The target is a bacterial phosphate transport regulator. Its binding site is a mostly helical surface where hydrophobic side chains lie among acidic ones.

Target sequence: MGFSFFPKTPKFFDLFMKQSAKLIESVSILTELFHDFTDVEERCNRIHVIEDDANLIYYEVFRQLSKTFITPIDREDIHQINLAQKDVHNLINAVSTRIAICGFTRINNTAKEVVDHLNAMIVEVGRMLEKLGSRKEIEGNYKTVKQLKEDSETLLLLALEEIYGYNVNRPEVILDILDIIKWSQIYDRIEQAINRTEGLADIIQGIILKNA

Starting minibinder, 69 residues long: MTFAELTAKLIDMVQSGGSPDAVLLTFRVILKFDIAMYKLRVAGGFTPEEVEARAQRELAPELAEVERL

Backbone model:
């Protein structure tokens, strides 16, 4: 095996980048769905297929971790990156699944903005992963992720206040109440995806700091 | 009463044809609970359990009213 400059262990970082590319593809489809609410069943199925394929990458990382004695970064960090990427995939698919089965006819404007922020965060984290593998500086990308997170917190509060302001003072609104609850559950999953994506950025930042 | 229990109660009330007044009361408490928890998560420094417990204390009178339904 040789010194640190000898063959990269590209299997882990290559797998992270393959997974990142699938995350970007998945959230791109979700973003398209939210902005142009057509072909709902087809688009949600594409997201599901991407998650299924992404699970293969998750298991490959786990398998490689179990049979690799010397790793390029701490084994726990590899596991945490892998788990975080899998969790974000699961949450994106959970959003699409609920969209597919809840029978919505349109997407709230605030929801479009929140998904745009999730999309941008996932793209930035992908750049952080690439730079981690090439040992480049990531401070600018990390700051962008934190800013997108803060902006998304404002948008999510507005989204909840929009649901709260929906007219519920009349008995005939009962069907509207169920739709509002369904939207609350969708926003909850988007919030979780944003938090998990930020958590992945925090893991990457932590790896840089402890290896500096 | 947890947020999940409250939400399940509302869904059950709506599906079983519960009174409009009871449905609206429960719904308003759910929204207040949701917003209270969200504000606590954003403020930071609380575990998920502390977030829910603090929101429950804030809304204790409202939750008690729903529990009587």
């Amino acid at each position: 095996m040789g010194f640190s400059f000898f063959p990269k262990t590209p299997k882990f970082f290559d797998l992270f980048m393959k997974q990142s590319a699938k995350l970007i593809e998945s959230v791109s489809i979700l973003t398209e769905l939210f902005h142009d609410f057509t072909d709902v069943e087809e688009r949600c199925n594409r997201i599901h297929v991407i998650e299924d394929d992404a699970n293969l990458i998750y298991y490959e990382v786990f398998r490689q971790l179990s049979k690799t004695f010397i790793t390029p970064i701490d084994r726990e960090d590899i596991h945490q990156i892998n788990l975080a990427q899998k969790d974000v995939h699961n949450l994106i698919n959970a959003v699409s699944t609920r969209i597919a089965i809840c029978g919505f006819t349109r997407i709230n404007n605030t929801a479009k903005e929140v998904v745009d922020h999730l999309n941008a965060m996932i793209v930035e984290v992908g750049r952080m992963l690439e730079k981690l593998g090439s040992r480049k500086e990531i401070e600018g990308n990390y700051k962008t992720v934190k800013q997108l997170k803060e902006d998304s917190e404002t948008l999510l509060l507005l989204a909840l206040e929009e649901i709260y302001g929906y007219n519920v003072n009349r008995p005939e609104v009962i069907l509207d109440i169920l739709d509002i609850i369904k939207w609350s559950q969708i926003y909850d999953r988007i919030e979780q995806a944003i938090n998990r994506t930020e958590g992945l950025a925090d893991i990457i930042q932590g790896i840089i700091l402890k290896n500096a | 009463m947890t947020f999940a229990e409250l939400t399940a109660k509302l869904i059950d009330m709506v599906q079983s044809g519960g009174s409009p007044d009871a449905v609206l009361l429960t719904f308003r408490v759910i929204l207040k609970f949701d917003i209270a928890m969200y504000k606590l998560r954003v403020a930071g420094g609380f575990t998920p359990e502390e977030v829910e417990a603090r929101a429950q204390r804030e809304l204790a009178p409202e939750l008690a009213e729903v529990e009587r339904l």

All structures and binding effects here are computed, not measured.

## V14->F

Can I order V14->F without worrying about losing binding? No, binding is predicted to drop. In the binder's first helix, V14 rests against target I174 and L178. With phenylalanine, the binder cannot be placed reliably, perhaps because the ring is too bulky there.

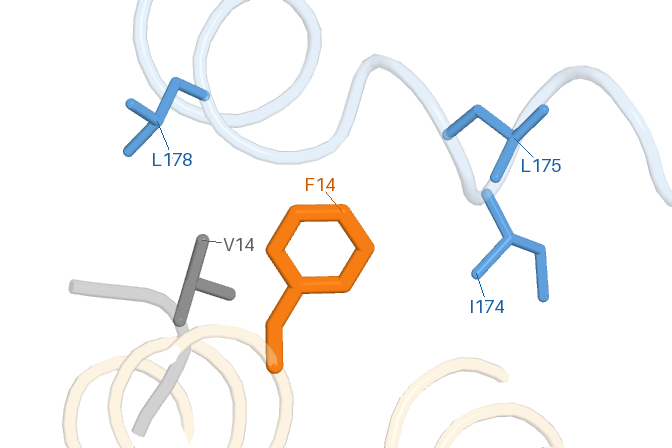
V14->F near target I174, L175 and L178, with the old side chain gray, the new one orange and the target's residues blue. Throughout, dashed lines are the polar contacts of just the one model drawn; only those that persist from model to model count as bonds in the text.

## V23->I

If I drop V23->I from the panel, do I miss a better binder? Yes, it is predicted to bind better, and it becomes the best design so far. In the second helix, V23 grazes target I177, while the longer isoleucine also brushes I174, plausibly improving the hydrophobic fit. Elsewhere, binder K39 gains contact with target L157, and binder I30 leaves target I181.

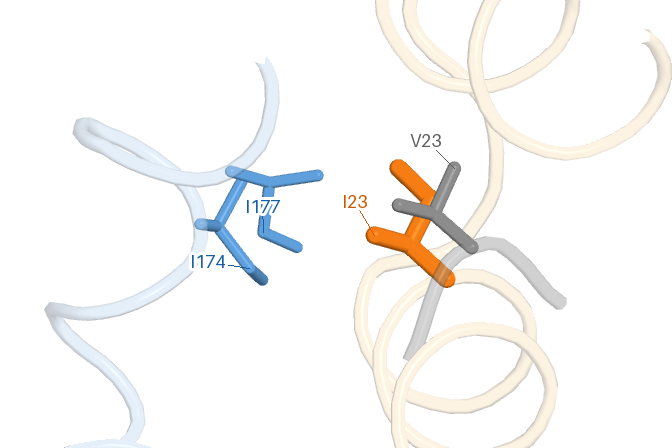
V23->I beside target I174 and I177.

## R28->T

Does R28->T lose or gain affinity against the best design so far? It loses a great deal of predicted affinity. R28, in the second helix, leans on target V168, and threonine leaves no dependable model of the complex. Its branching next to the backbone may suit the helix poorly.

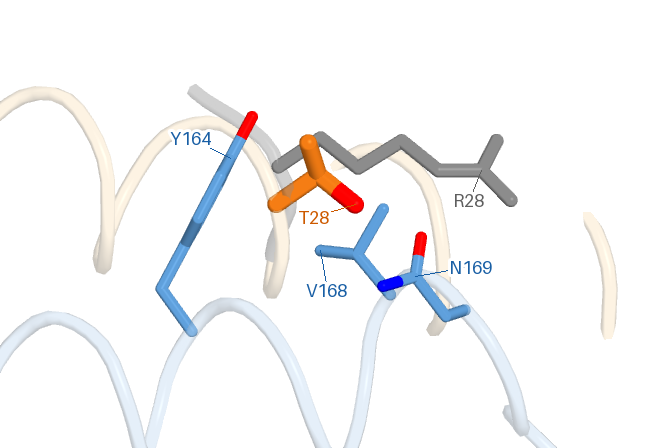
R28->T with target Y164, V168 and N169.

## R41->K

Would R41->K be a gain or a loss for binding? A large predicted loss. Further along the second helix, R41 forms a salt bridge with target E191. Lysine keeps the charge, yet the binder's placement becomes uncertain, suggesting that arginine's reach and shape matter too.

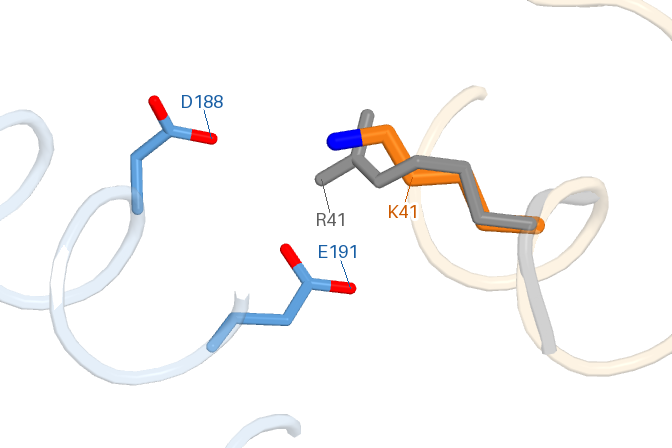
R41->K near target D188 and E191.

## K39->N

Is K39->N safe to order? No, binding is expected to fall sharply. K39, on the second helix, lies against target L157. Asparagine yields no convincing complex, possibly because it lacks lysine's long carbon chain and is less comfortable in a helix.

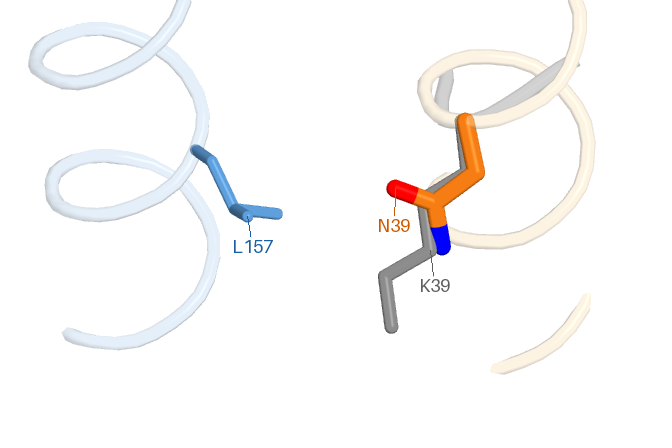
K39->N beside target L157.

## F27->M

Would skipping F27->M mean missing a better binder? No, predicted binding declines steeply. From the second helix, F27 nestles among target Y164, V168, V173, I177 and I180. No reliable arrangement emerges with methionine, whose flexible chain may be a poor substitute for a broad ring.

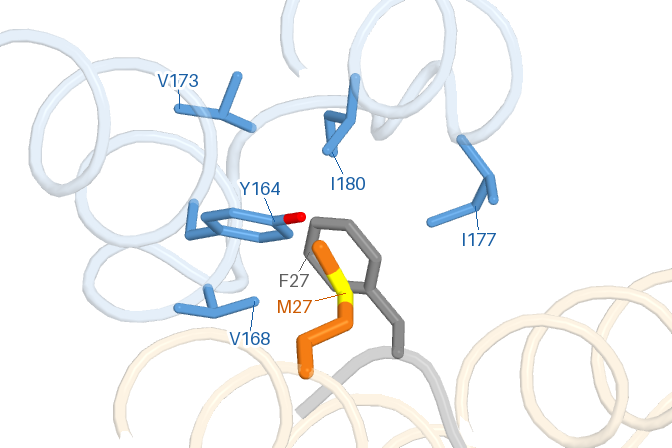
F27->M among target Y164, V168, V173, I177 and I180.

## D34->E

Does affinity rise or fall with D34->E? Computed affinity falls a long way. D34, in the second helix, hydrogen-bonds to target Y164 and S184. Glutamate carries the same charge one carbon further out, but this candidate's position is too uncertain for contacts to explain the loss.

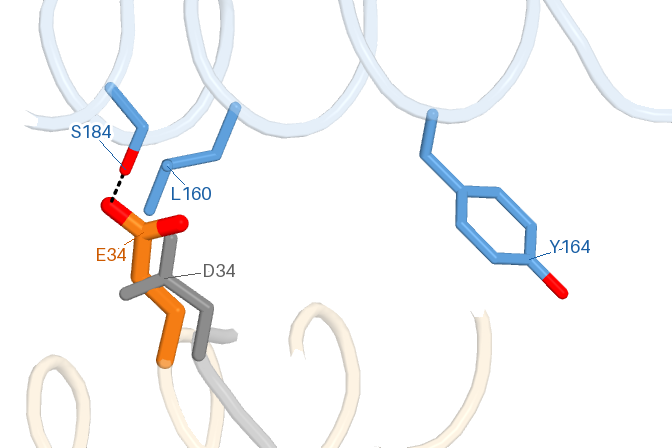
D34->E with target L160, Y164 and S184.

## P20->M

Is P20->M a gain or a loss? A heavy loss, by prediction. P20, early in the second helix, only skims target I174, and methionine leaves the bound arrangement unresolved. So faint a contact explains little, though proline's rigidity may help start the helix.

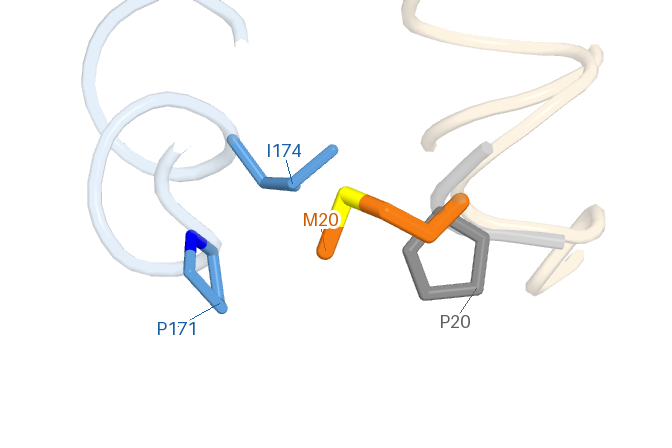
P20->M near target P171 and I174.

## I11->K

Can I make I11->K and keep my binding? No, expect a large drop. I11, in the first helix, meets target L178, and the lysine candidate has no trustworthy placement. A charge is probably unwelcome against that hydrophobic side chain.

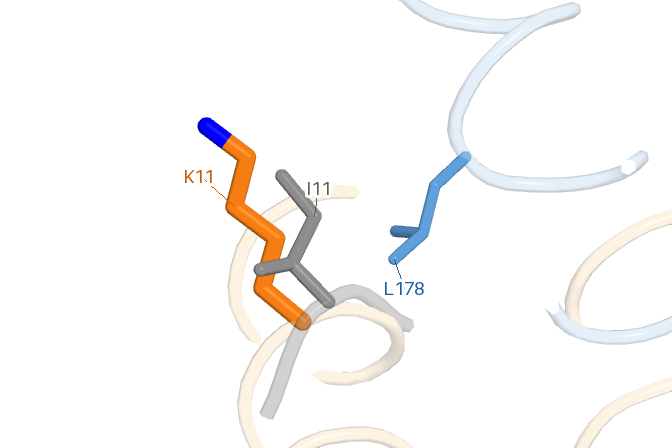
I11->K beside target L178.

## R28->V

Suppose I leave out R28->V: am I passing up a better binder? No, it is predicted to bind far worse. Arginine's contact with target V168 gives way to an uncertain complex. Valine branches just as threonine does, which again hints at a cost to the second helix.

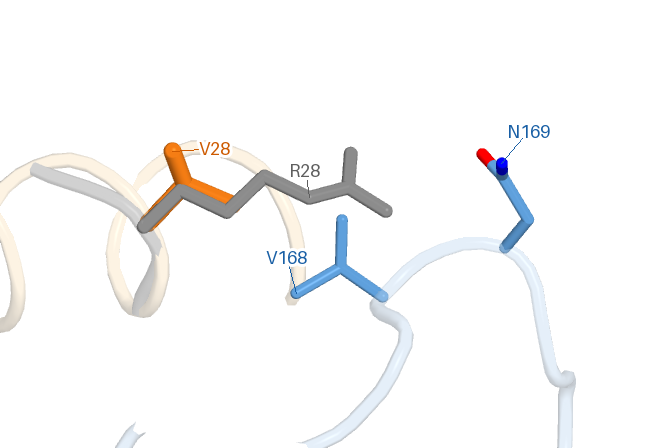
R28->V with target V168 and N169.

## L31->Y

Does L31->Y lose or gain affinity? It gains a great deal of predicted affinity and becomes the best design so far. L31, in the second helix, touches target Y164 and V168. Tyrosine keeps both, extends to G165 and E161, and hydrogen-bonds to E161, so a ring with a polar tip seems well matched to this spot.

Elsewhere, binder V14 picks up target I177 and binder I35 picks up target L160, while binder D34 loses its hydrogen bond to target S184.

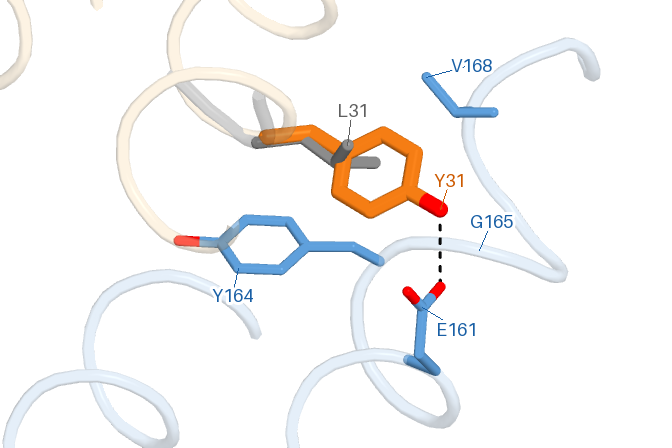
L31->Y among target E161, Y164, G165 and V168.

## F27->L and Y31->R

Can I order F27->L with Y31->R without risking binding? No, modelled binding weakens. Leucine keeps most of the target neighbours of F27 but misses V173. Arginine retains only target Y164, giving up the hydrogen bond to E161 despite its complementary charge.

Binder D34 regains target S184, and binder I35 loses target L160. Removing either ring from the second helix could account for the decline.

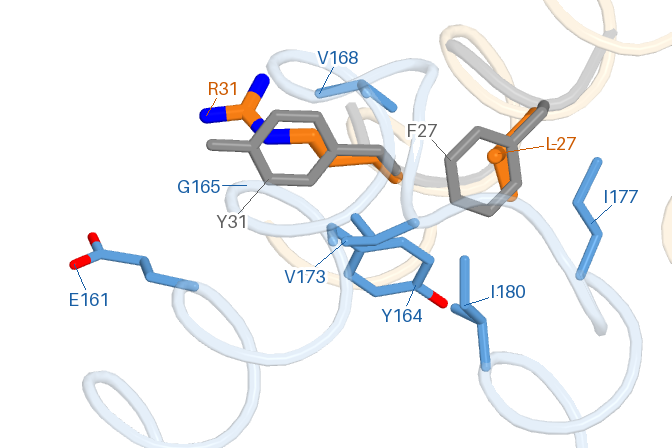
F27->L and Y31->R with target residues including E161, Y164, V168 and V173.

## R41->P

If R41->P comes off the panel, does a better binder go with it? No, predicted binding is much weaker. The salt bridge to target E191 disappears, and proline, which may also distort the second helix, makes no lasting contact. Binder V42 and V14 lose target E153 and I177 respectively, although binder D34 recovers its bond to target S184.

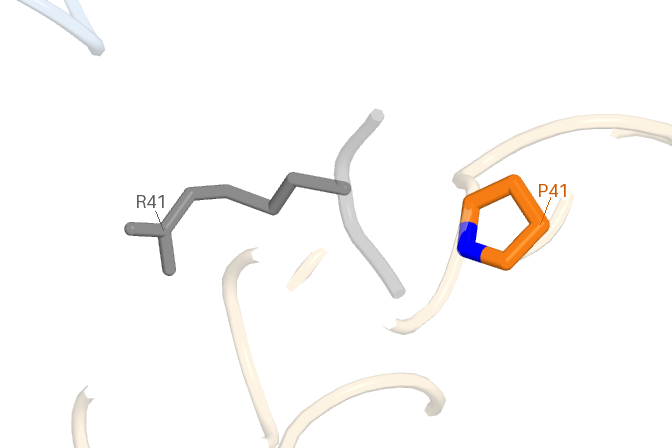
R41->P, with the old binder laid onto the new pose and no target residue near enough to draw.

## I30->V and Y38->F

Do I30->V and Y38->F together lose or gain affinity? They gain predicted affinity, and both second-helix edits enter the best design so far. Valine touches target Y164, as isoleucine does. Phenylalanine gives up tyrosine's hydrogen bond to the backbone of target E153 but still lies against E153, L156, L157, L160 and E191.

Binder I11 adds target I181, and binder D34 bonds to target S184 again. Trimming may let the helices settle more closely, but neither edit can be credited alone.

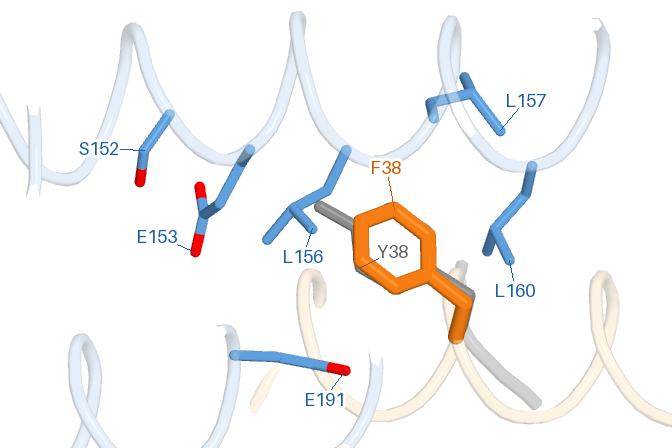
Y38->F among target residues including E153, L156, L157, L160 and E191.

## R28->W

Would R28->W be a gain or a loss? Neither, as predicted binding stays about the same. R28 now touches target V168 and hydrogen-bonds to its backbone, whereas tryptophan finds no consistent partner. That contact therefore looks dispensable here, and tryptophan avoids the early branching of threonine and valine. The design keeps R28.

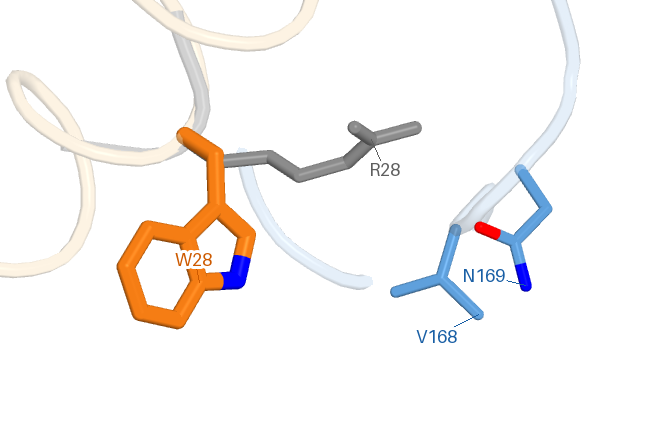
R28->W near target V168 and N169.

## D34->E in a new setting

Can I order D34->E on the present design without losing binding? Yes, binding is expected to hold steady, though D34 stays. Glutamate preserves the hydrogen bonds to target Y164 and S184 and adds contact with L160. The edits adopted since its earlier test may have made the interface more forgiving.

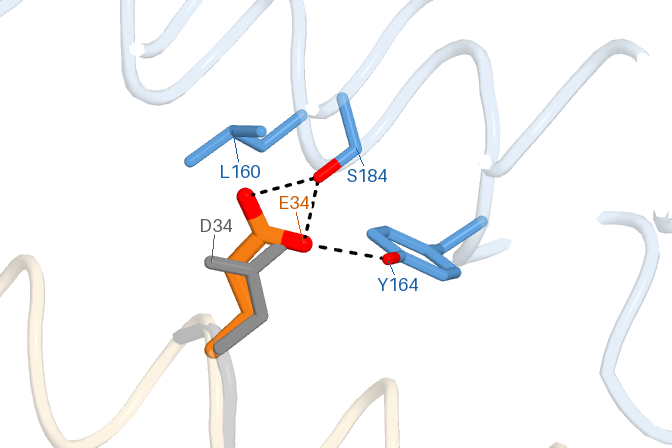
D34->E beside target L160, Y164 and S184.

## Q15->I and R41->H

Would dropping the pair Q15->I and R41->H cost me a better binder? No, computed binding declines. Q15, in the first helix, just reaches target L178, and isoleucine holds no regular contact. H41 trades the salt bridge with target E191 for a hydrogen bond to N195. The missing bridge is a plausible cause, but neither edit is tested alone.

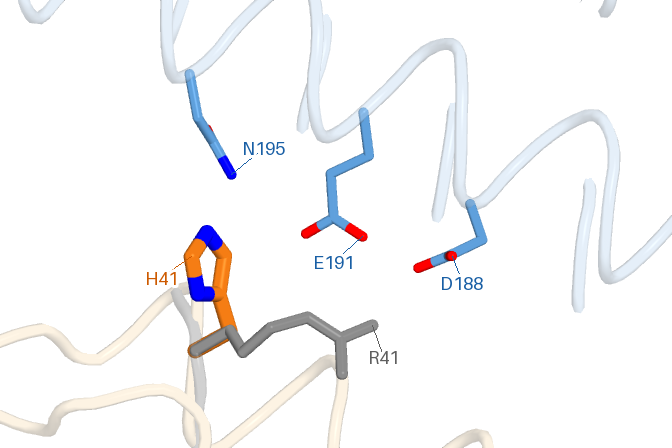
R41->H with target D188, E191 and N195.

## What the target wants

The best design overall carries V23->I, I30->V, L31->Y and Y38->F, and is predicted to bind far better than the start, with a confidently modelled interface.

Its sequence: MTFAELTAKLIDMVQSGGSPDAILLTFRVVYKFDIAMFKLRVAGGFTPEEVEARAQRELAPELAEVERL

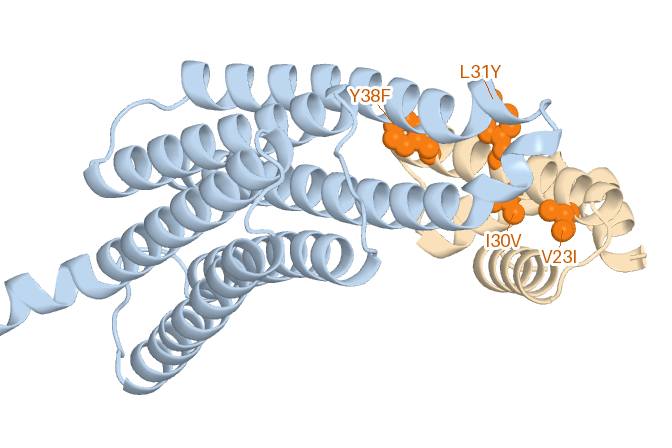
The whole final complex, with the target pale blue, the binder pale orange and the side chains that differ from the start as orange spheres.

The predictions favor an interface carried by aromatic rings on the binder's second helix: F27 in the hydrophobic patch around target V173 and I177, Y31 bonding to target E161, and F38 against target L156, L157 and L160. Alongside them, they favor an acidic residue at binder position 34 for target Y164 and S184, and arginine at 41 for target E191. Aliphatic side chains at binder positions 11, 14 and 23 suit the target's hydrophobic stretch from I174 to I181.

In the binder, the predictions argue against lysine at 11, phenylalanine at 14, threonine or valine at 28, and the replacements tried for P20, F27, K39 and R41. Many of those losses arise in an earlier, apparently fragile design, so, as D34->E shows, an edit's predicted cost can depend on the rest of the binder.